The binder covers a patch of a dynein light chain from Papaver, made of two helical stretches and the loop that joins them. The helices mix hydrophobic side chains with charged ones, while the loop is mostly polar. The binder is a nanobody of 114 residues, numbered sequentially along its chain rather than by an antibody scheme.

Target sequence: MDKTATDTTTAAKATKIKRTSSSEVMKLATLAVELNITVRSSNMHVTMQEKAFIFTRKLLTVNKSNTKNTKPTPTQIALAIKKEFDASYGPAWHCIVGKSFGSFVTHSPGGFLYFSIDNLYLLLFKTEVQPVIQ

Starting nanobody: QVQLVETGGGLVQPGGSLRLSCTASGFTVNDHVMTWYRQAPGKQRELVAVIWPGDGSTNYTDSVRGRFTISRDNTKNMVYLQMNSLKPEDTAVYYCNVFGRDSWGQGTQVTVSS

Predicted starting complex, target first:
Amino acid sequence: MDKTATDTTTAAKATKIKRTSSSEVMKLATLAVELNITVRSSNMHVTMQEKAFIFTRKLLTVNKSNTKNTKPTPTQIALAIKKEFDASYGPAWHCIVGKSFGSFVTHSPGGFLYFSIDNLYLLLFKTEVQPVIQ
Amino acid sequence: QVQLVETGGGLVQPGGSLRLSCTASGFTVNDHVMTWYRQAPGKQRELVAVIWPGDGSTNYTDSVRGRFTISRDNTKNMVYLQMNSLKPEDTAVYYCNVFGRDSWGQGTQVTVSS
């Protein structure tokens, strides 16, 4: 009875599945490092996190080539991200941006990302919106 | 359906002026970061001007600062690019877009004759 071969085959399959999942996670982690992003807490699909990282960096660097442009304000960044996520994934997204804040929120499953980029912190989360019917 | 239509391009002499218009439908321009880009023959598309939602703060690439003005009219749902003191190097196709979108209209041609 070849337990070693069976264990190797099982380990190879587990390694392959783990490497595929690890490859997606490593791609996201590599992107975060490249964009100077630190993920503080997340309950969000990898593709959505990737969108948040890329879109936020683009917002922050929209005027990079210009020495006289002002940086976007935290409110401008928050509004732009919230609108982009509503358009891409449906409402209702919320975004808080600042250098320092305390927070505690309830969010929809898969709809939570807390990260920093440069010296800025971003809290992005989804809630379920219900019409008020009177 | 989201749509953006650029108009107002044409042939103009150096030192002249043009006003480009961007008519938006299917969304509210004041809810988005609105942009003008341009693409000269053989060059990459480059950002020209930005207007931010809410307070309407604006930013420009260095080569157009002080000559071009981006603005919006929320009642007409339009974005404008006023181009003054035009130079031959401003010759390009100009595009209006929502920031972060990879879908482009036909644009409007601006030609500054030397």

Every structure and every change in binding here is a computer prediction, not a measurement. Each mutant is built on the best design so far, called the baseline, and compared with it.

## Val33→His

The binder's Val33, in CDR1, only grazes the target's Leu59 and Ala80. Suppose we need a binder at least as good as the baseline. Does Val33→His clear that bar?

Result: No, it is predicted to fall far short. The mutant has no reliable docked position, so there are no new contacts to read. A larger, polar ring may be a poor fit beside these hydrophobic residues.

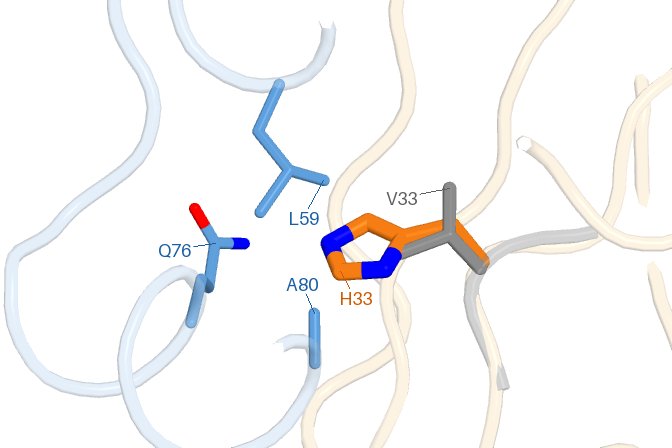
Val33→His laid onto the earlier design's pose near target Leu59, Gln76 and Ala80, with the old side chain gray, the new one orange and the target's residues blue. Dashes in these pictures mark polar contacts in a single prediction; the discussion ignores those that don't recur across predictions.

## Val33→Thr

Val33→Thr keeps the branched shape that brushes target Leu59 and Ala80, but exchanges a methyl for a hydroxyl. Good idea or bad idea for binding?

Result: Bad idea; predicted binding drops sharply, again without a trustworthy pose. Size cannot explain both mutants. Their shared polarity suggests that this position needs a nonpolar side chain, however light its contacts look.

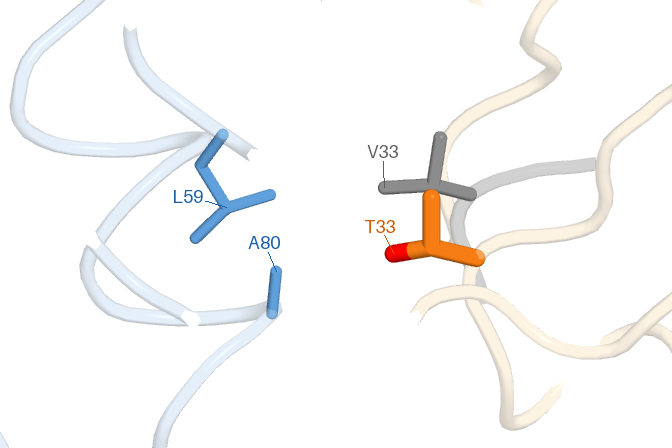
Val33→Thr beside target Leu59 and Ala80.

## Ser57→Leu

In CDR2, the binder's Ser57 hydrogen-bonds to target Gln76. Is the Ser57→Leu mutant a stronger or weaker binder than the baseline?

Result: Stronger, by prediction, and it becomes the baseline. Leu57 gives up the hydrogen bond and rests against Thr70 and Pro72 in the target's loop, while the binder's Trp52 gains contact with target Ile77. The added nonpolar packing probably repays the lost bond.

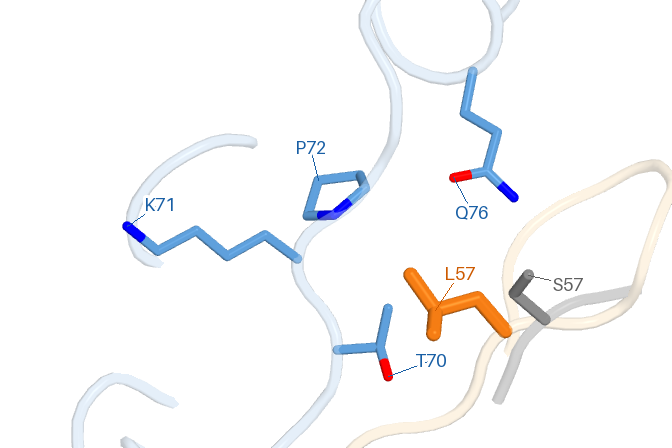
Ser57→Leu with target Thr70, Lys71, Pro72 and Gln76.

## Asp31→Phe

The binder's Asp31, in CDR1, lies against target Lys83 and forms a salt bridge with it. Does Asp31→Phe affect how the binder binds?

Result: It seems to: modelled binding weakens. Phe31 still touches Lys83, but a neutral ring cannot form a salt bridge. The charge pairing is likely what makes this contact useful.

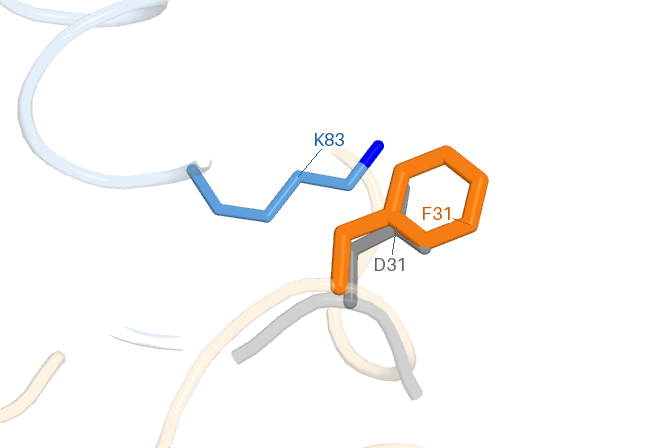
Asp31→Phe next to target Lys83.

## Trp52→Phe

The binder's Trp52, in CDR2, spreads across target Leu59, Pro72, Gln76 and Ile77. Is binding impaired by Trp52→Phe?

Result: Yes, it is predicted to be severely impaired, and no dependable pose emerges. Phenylalanine is aromatic too, but smaller and without a hydrogen-bond donor. It may be unable to span the gap between the target's helices and loop as tryptophan does.

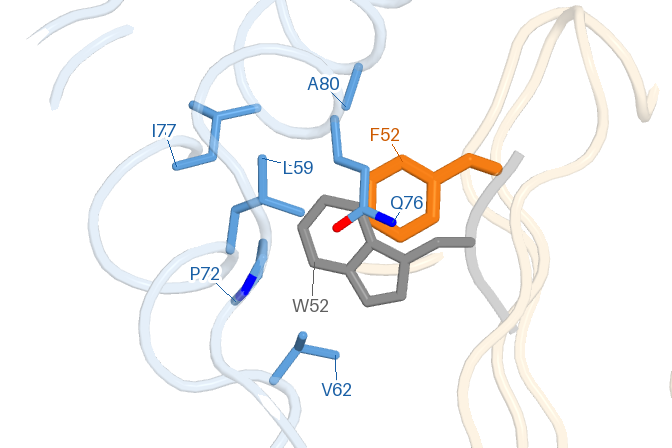
Trp52→Phe among target Leu59, Val62, Pro72, Gln76, Ile77 and Ala80.

## Val50→Arg

The binder's Val50, also in CDR2, sits against target Val62. Here is a claim: the Val50→Arg mutant binds better than the baseline. Agree or disagree?

Result: Disagree; it is computed to be about equal, and Val50 stays. Arg50 touches target Leu59 and hydrogen-bonds to the backbone of Lys58 and Leu59. Target Val62 gains contact with the binder's Asn59 but loses it with Phe99. The new bonds may merely offset the rearranged packing and the cost of burying a charge.

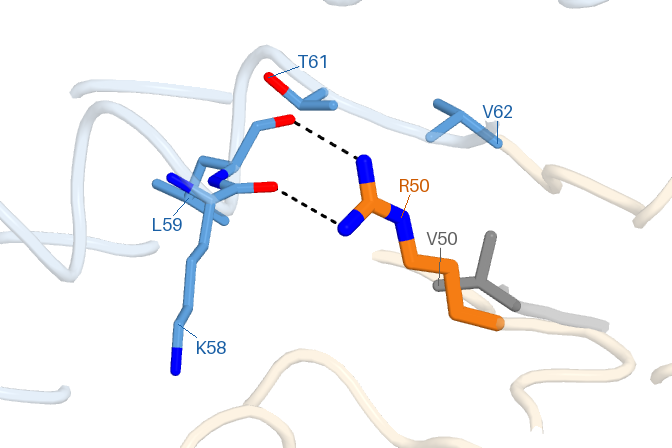
Val50→Arg with target Lys58, Leu59, Thr61 and Val62.

## Thr58→Ala

The binder's Thr58, in CDR2, makes only glancing contact with target Asn69. Does Thr58→Ala give a binder at least as good as the baseline?

Result: Yes, it is expected to match it, though a tie leaves the baseline unchanged. Ala58 has no lasting contact with the target, and the binder's Asn59 picks up a hydrogen bond to the backbone of target Thr70. The threonine side chain appears to contribute little.

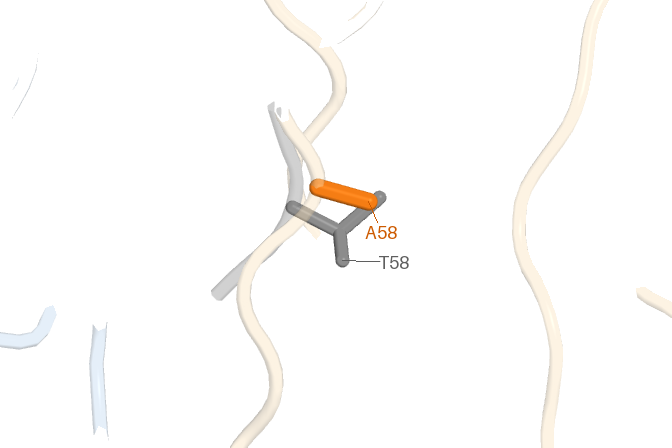
Thr58→Ala, with no target residue near enough to be drawn.

## Leu57→Thr

The binder's Leu57 leans on target Thr70 and Pro72. Is Leu57→Thr a good or a bad idea for binding?

Result: Neither, really. Predicted binding holds steady, and Leu57 stays. Thr57 hydrogen-bonds to target Gln76, as serine did, while the loop packing and the contact between binder Trp52 and target Ile77 disappear. So the position has a polar option as well as a nonpolar one. The contacts do not explain why threonine keeps up with leucine when serine does not.

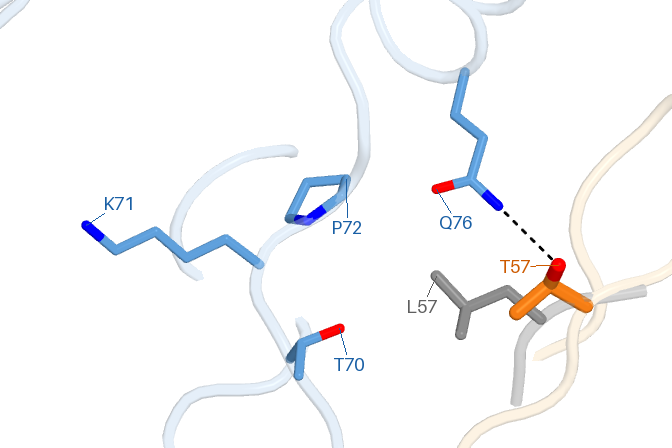
Leu57→Thr with target Thr70, Lys71, Pro72 and Gln76.

## Trp52→Tyr

Trp52→Tyr puts a phenol ring where the binder's indole meets target Leu59, Pro72, Gln76 and Ile77. Is this mutant stronger or weaker than the baseline?

Result: Weaker, according to the prediction. Tyr52 holds on to Leu59 and Pro72 but lets go of Gln76 and Ile77. A single ring seems to cover too little of this surface, although the hydroxyl may help tyrosine keep a pose where phenylalanine cannot.

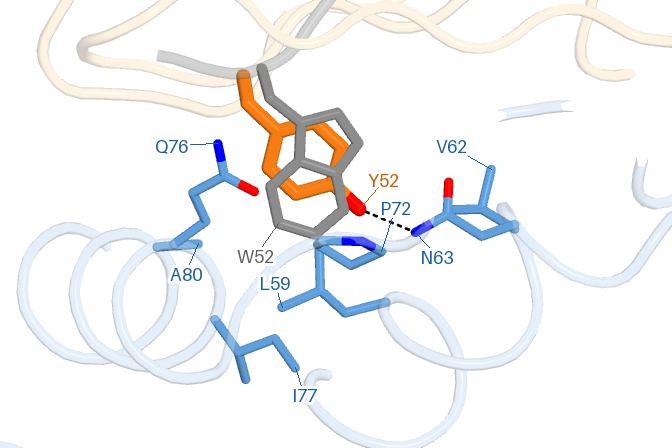
Trp52→Tyr among target Leu59, Val62, Asn63, Pro72, Gln76, Ile77 and Ala80.

## Asp55→Leu

The binder's Asp55, in CDR2, accepts a hydrogen bond from target Gln76. Does Asp55→Leu make any difference to binding?

Result: It appears to: computed binding weakens. Leu55 finds no stable contact with the target. Unlike leucine at position 57, it surrenders a bond to Gln76 without gaining any packing, which probably accounts for the loss.

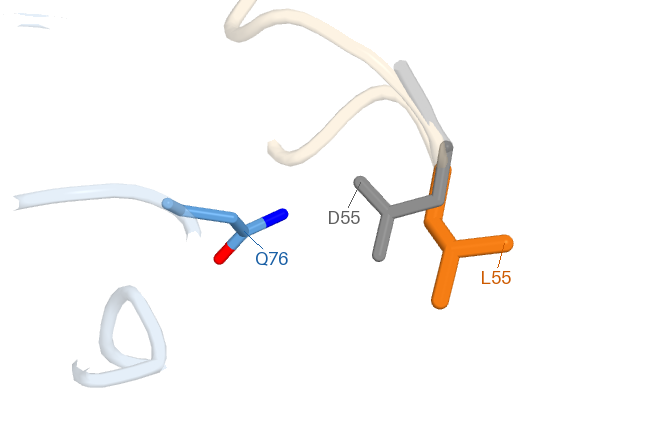
Asp55→Leu near target Gln76.

## Asn59→Val

The binder's Asn59, in CDR2, touches target Asn63 and Asn69 and hydrogen-bonds to the latter. Does Asn59→Val impair binding?

Result: Yes, the prediction is that it does. Val59 touches both asparagines and also target Val62, but the hydrogen bond is gone, and binder Trp52 loses target Ile77. This amide-rich part of the loop likely prefers a polar partner to extra hydrophobic contact.

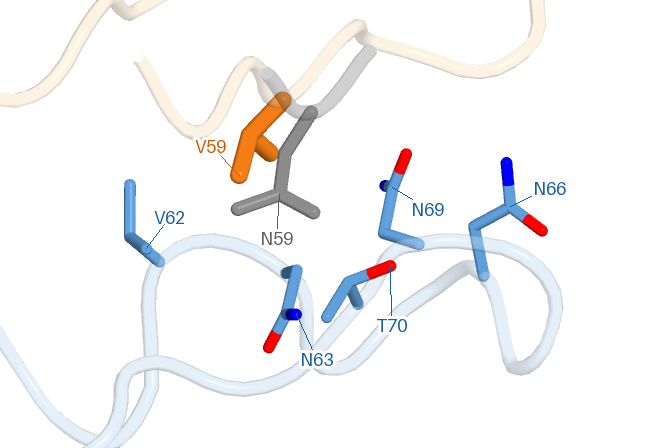
Asn59→Val with target Val62, Asn63, Asn66, Asn69 and Thr70.

## Phe99→Leu

In CDR3, the binder's Phe99 lies on a helical face formed by target Phe55, Lys58, Leu59 and Val62. Another claim: the Phe99→Leu mutant is a better binder than the baseline. Do you agree?

Result: Agree; it is predicted to bind far better and becomes the baseline. Leu99 keeps Lys58, Leu59 and Val62 but leaves Phe55, and the binder's Asn59 gains a hydrogen bond to the backbone of target Thr70. That bond also appears with Thr58→Ala, without benefit, so the contacts alone do not explain the gain. Perhaps a smaller, more flexible side chain lets the surfaces settle together.

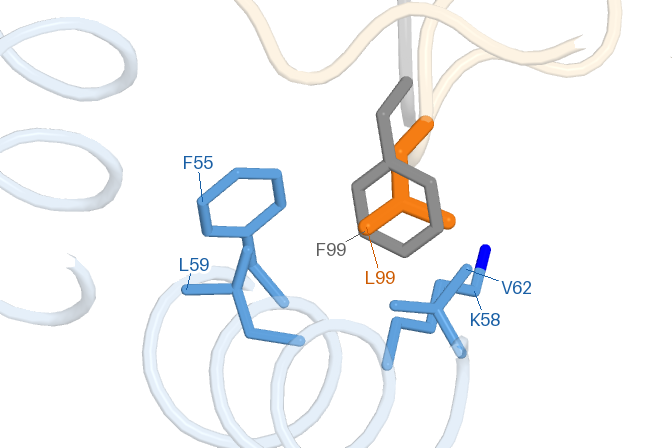
Phe99→Leu against target Phe55, Lys58, Leu59 and Val62.

## Gly100→Ser

Next door in CDR3, the binder's Gly100 skims target Phe55 and Lys58. We again need a binder at least as good as the baseline. Does Gly100→Ser qualify?

Result: Yes, it is predicted to surpass the baseline, and it takes over that role. Ser100 rests on Phe55 and hydrogen-bonds to target Glu84. Target Lys58 gains a backbone hydrogen bond from binder Leu99 and a salt bridge with binder Asp102. In exchange, binder Arg65 loses its hydrogen bond to target Asn66, and binder Arg101 its salt bridge with Glu84. A small polar side chain plausibly fills empty space and steadies CDR3.

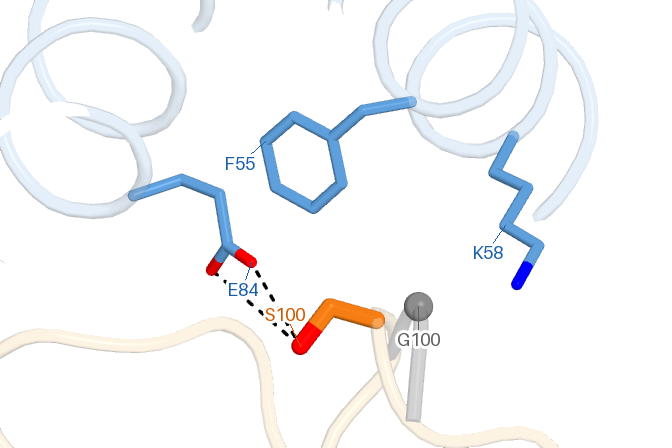
Gly100→Ser with target Phe55, Lys58 and Glu84.

## Asn59→Ser

The binder's Asn59 now touches target Asn63 and Asn69, and hydrogen-bonds to Asn63 and the backbone of Thr70. Asn59→Ser: good idea or bad?

Result: Neither; modelled binding is about the same, and Asn59 stays. Ser59 keeps both asparagine contacts and the bond to Asn63, losing only the bond to Thr70. Taken with the valine mutant, this suggests that hydrogen-bonding ability matters here, while that particular backbone bond is dispensable.

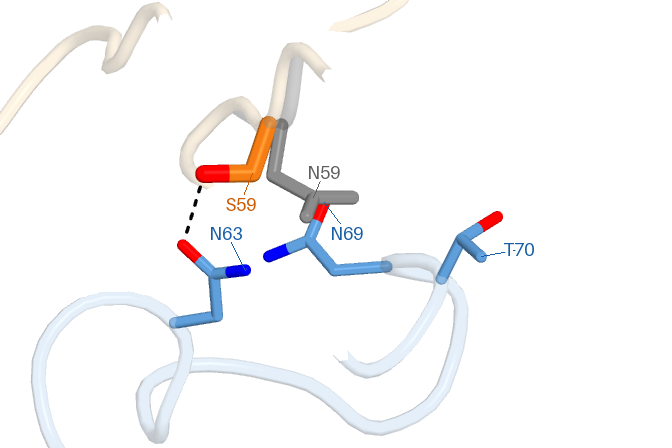
Asn59→Ser with target Asn63, Asn69 and Thr70.

## Trp52→Tyr with Leu99 and Ser100

In the current baseline, the binder's Trp52 contacts target Leu59, Val62, Pro72, Gln76, Ile77 and Ala80, and hydrogen-bonds to Asn63. In this setting, is Trp52→Tyr stronger or weaker than the baseline?

Result: Weaker in the prediction, so Trp52 stays. Tyr52 retains a hydrogen bond to Asn63 but packs only against Pro72. Binder Ser100 gains a backbone hydrogen bond to target Lys58, which does not make up the difference. The breadth of the indole again seems to be what counts.

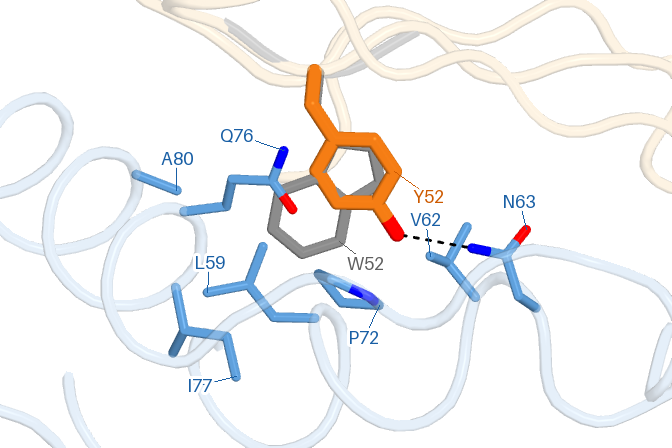
Trp52→Tyr among target Leu59, Val62, Asn63, Pro72, Gln76, Ile77 and Ala80.

## What this target wants

The best design carries Ser57→Leu, Phe99→Leu and Gly100→Ser. It is predicted to bind far better than the starting nanobody, with a confidently modelled interface.

Final nanobody: QVQLVETGGGLVQPGGSLRLSCTASGFTVNDHVMTWYRQAPGKQRELVAVIWPGDGLTNYTDSVRGRFTISRDNTKNMVYLQMNSLKPEDTAVYYCNVLSRDSWGQGTQVTVSS

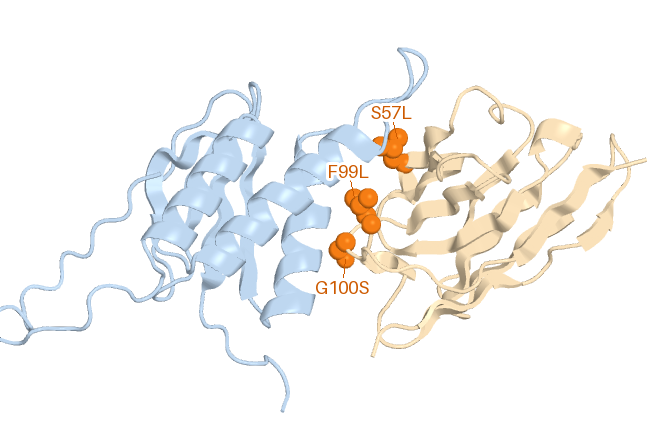
The whole final complex, with the target pale blue, the binder pale orange and the side chains that differ from the start as orange spheres.

The predictions favor a hydrophobic center: tryptophan at binder position 52, reaching from target Leu59 and Val62 to Pro72 and Ile77, with valine at 33 and leucine rather than phenylalanine at 99. Binder position 57 can take leucine against the target's loop or threonine bonded to Gln76.

Around that center, they favor matched polar partners: binder Asp31 for target Lys83, Asp55 for Gln76, asparagine or serine at 59 for Asn63, and Ser100 for Glu84. Binder positions 50 and 58 tolerate the substitutions tried, without gain.

What they disfavor is a smaller aromatic at 52, a polar residue at 33, and hydrophobic replacements for the polar side chains at 31, 55 and 59.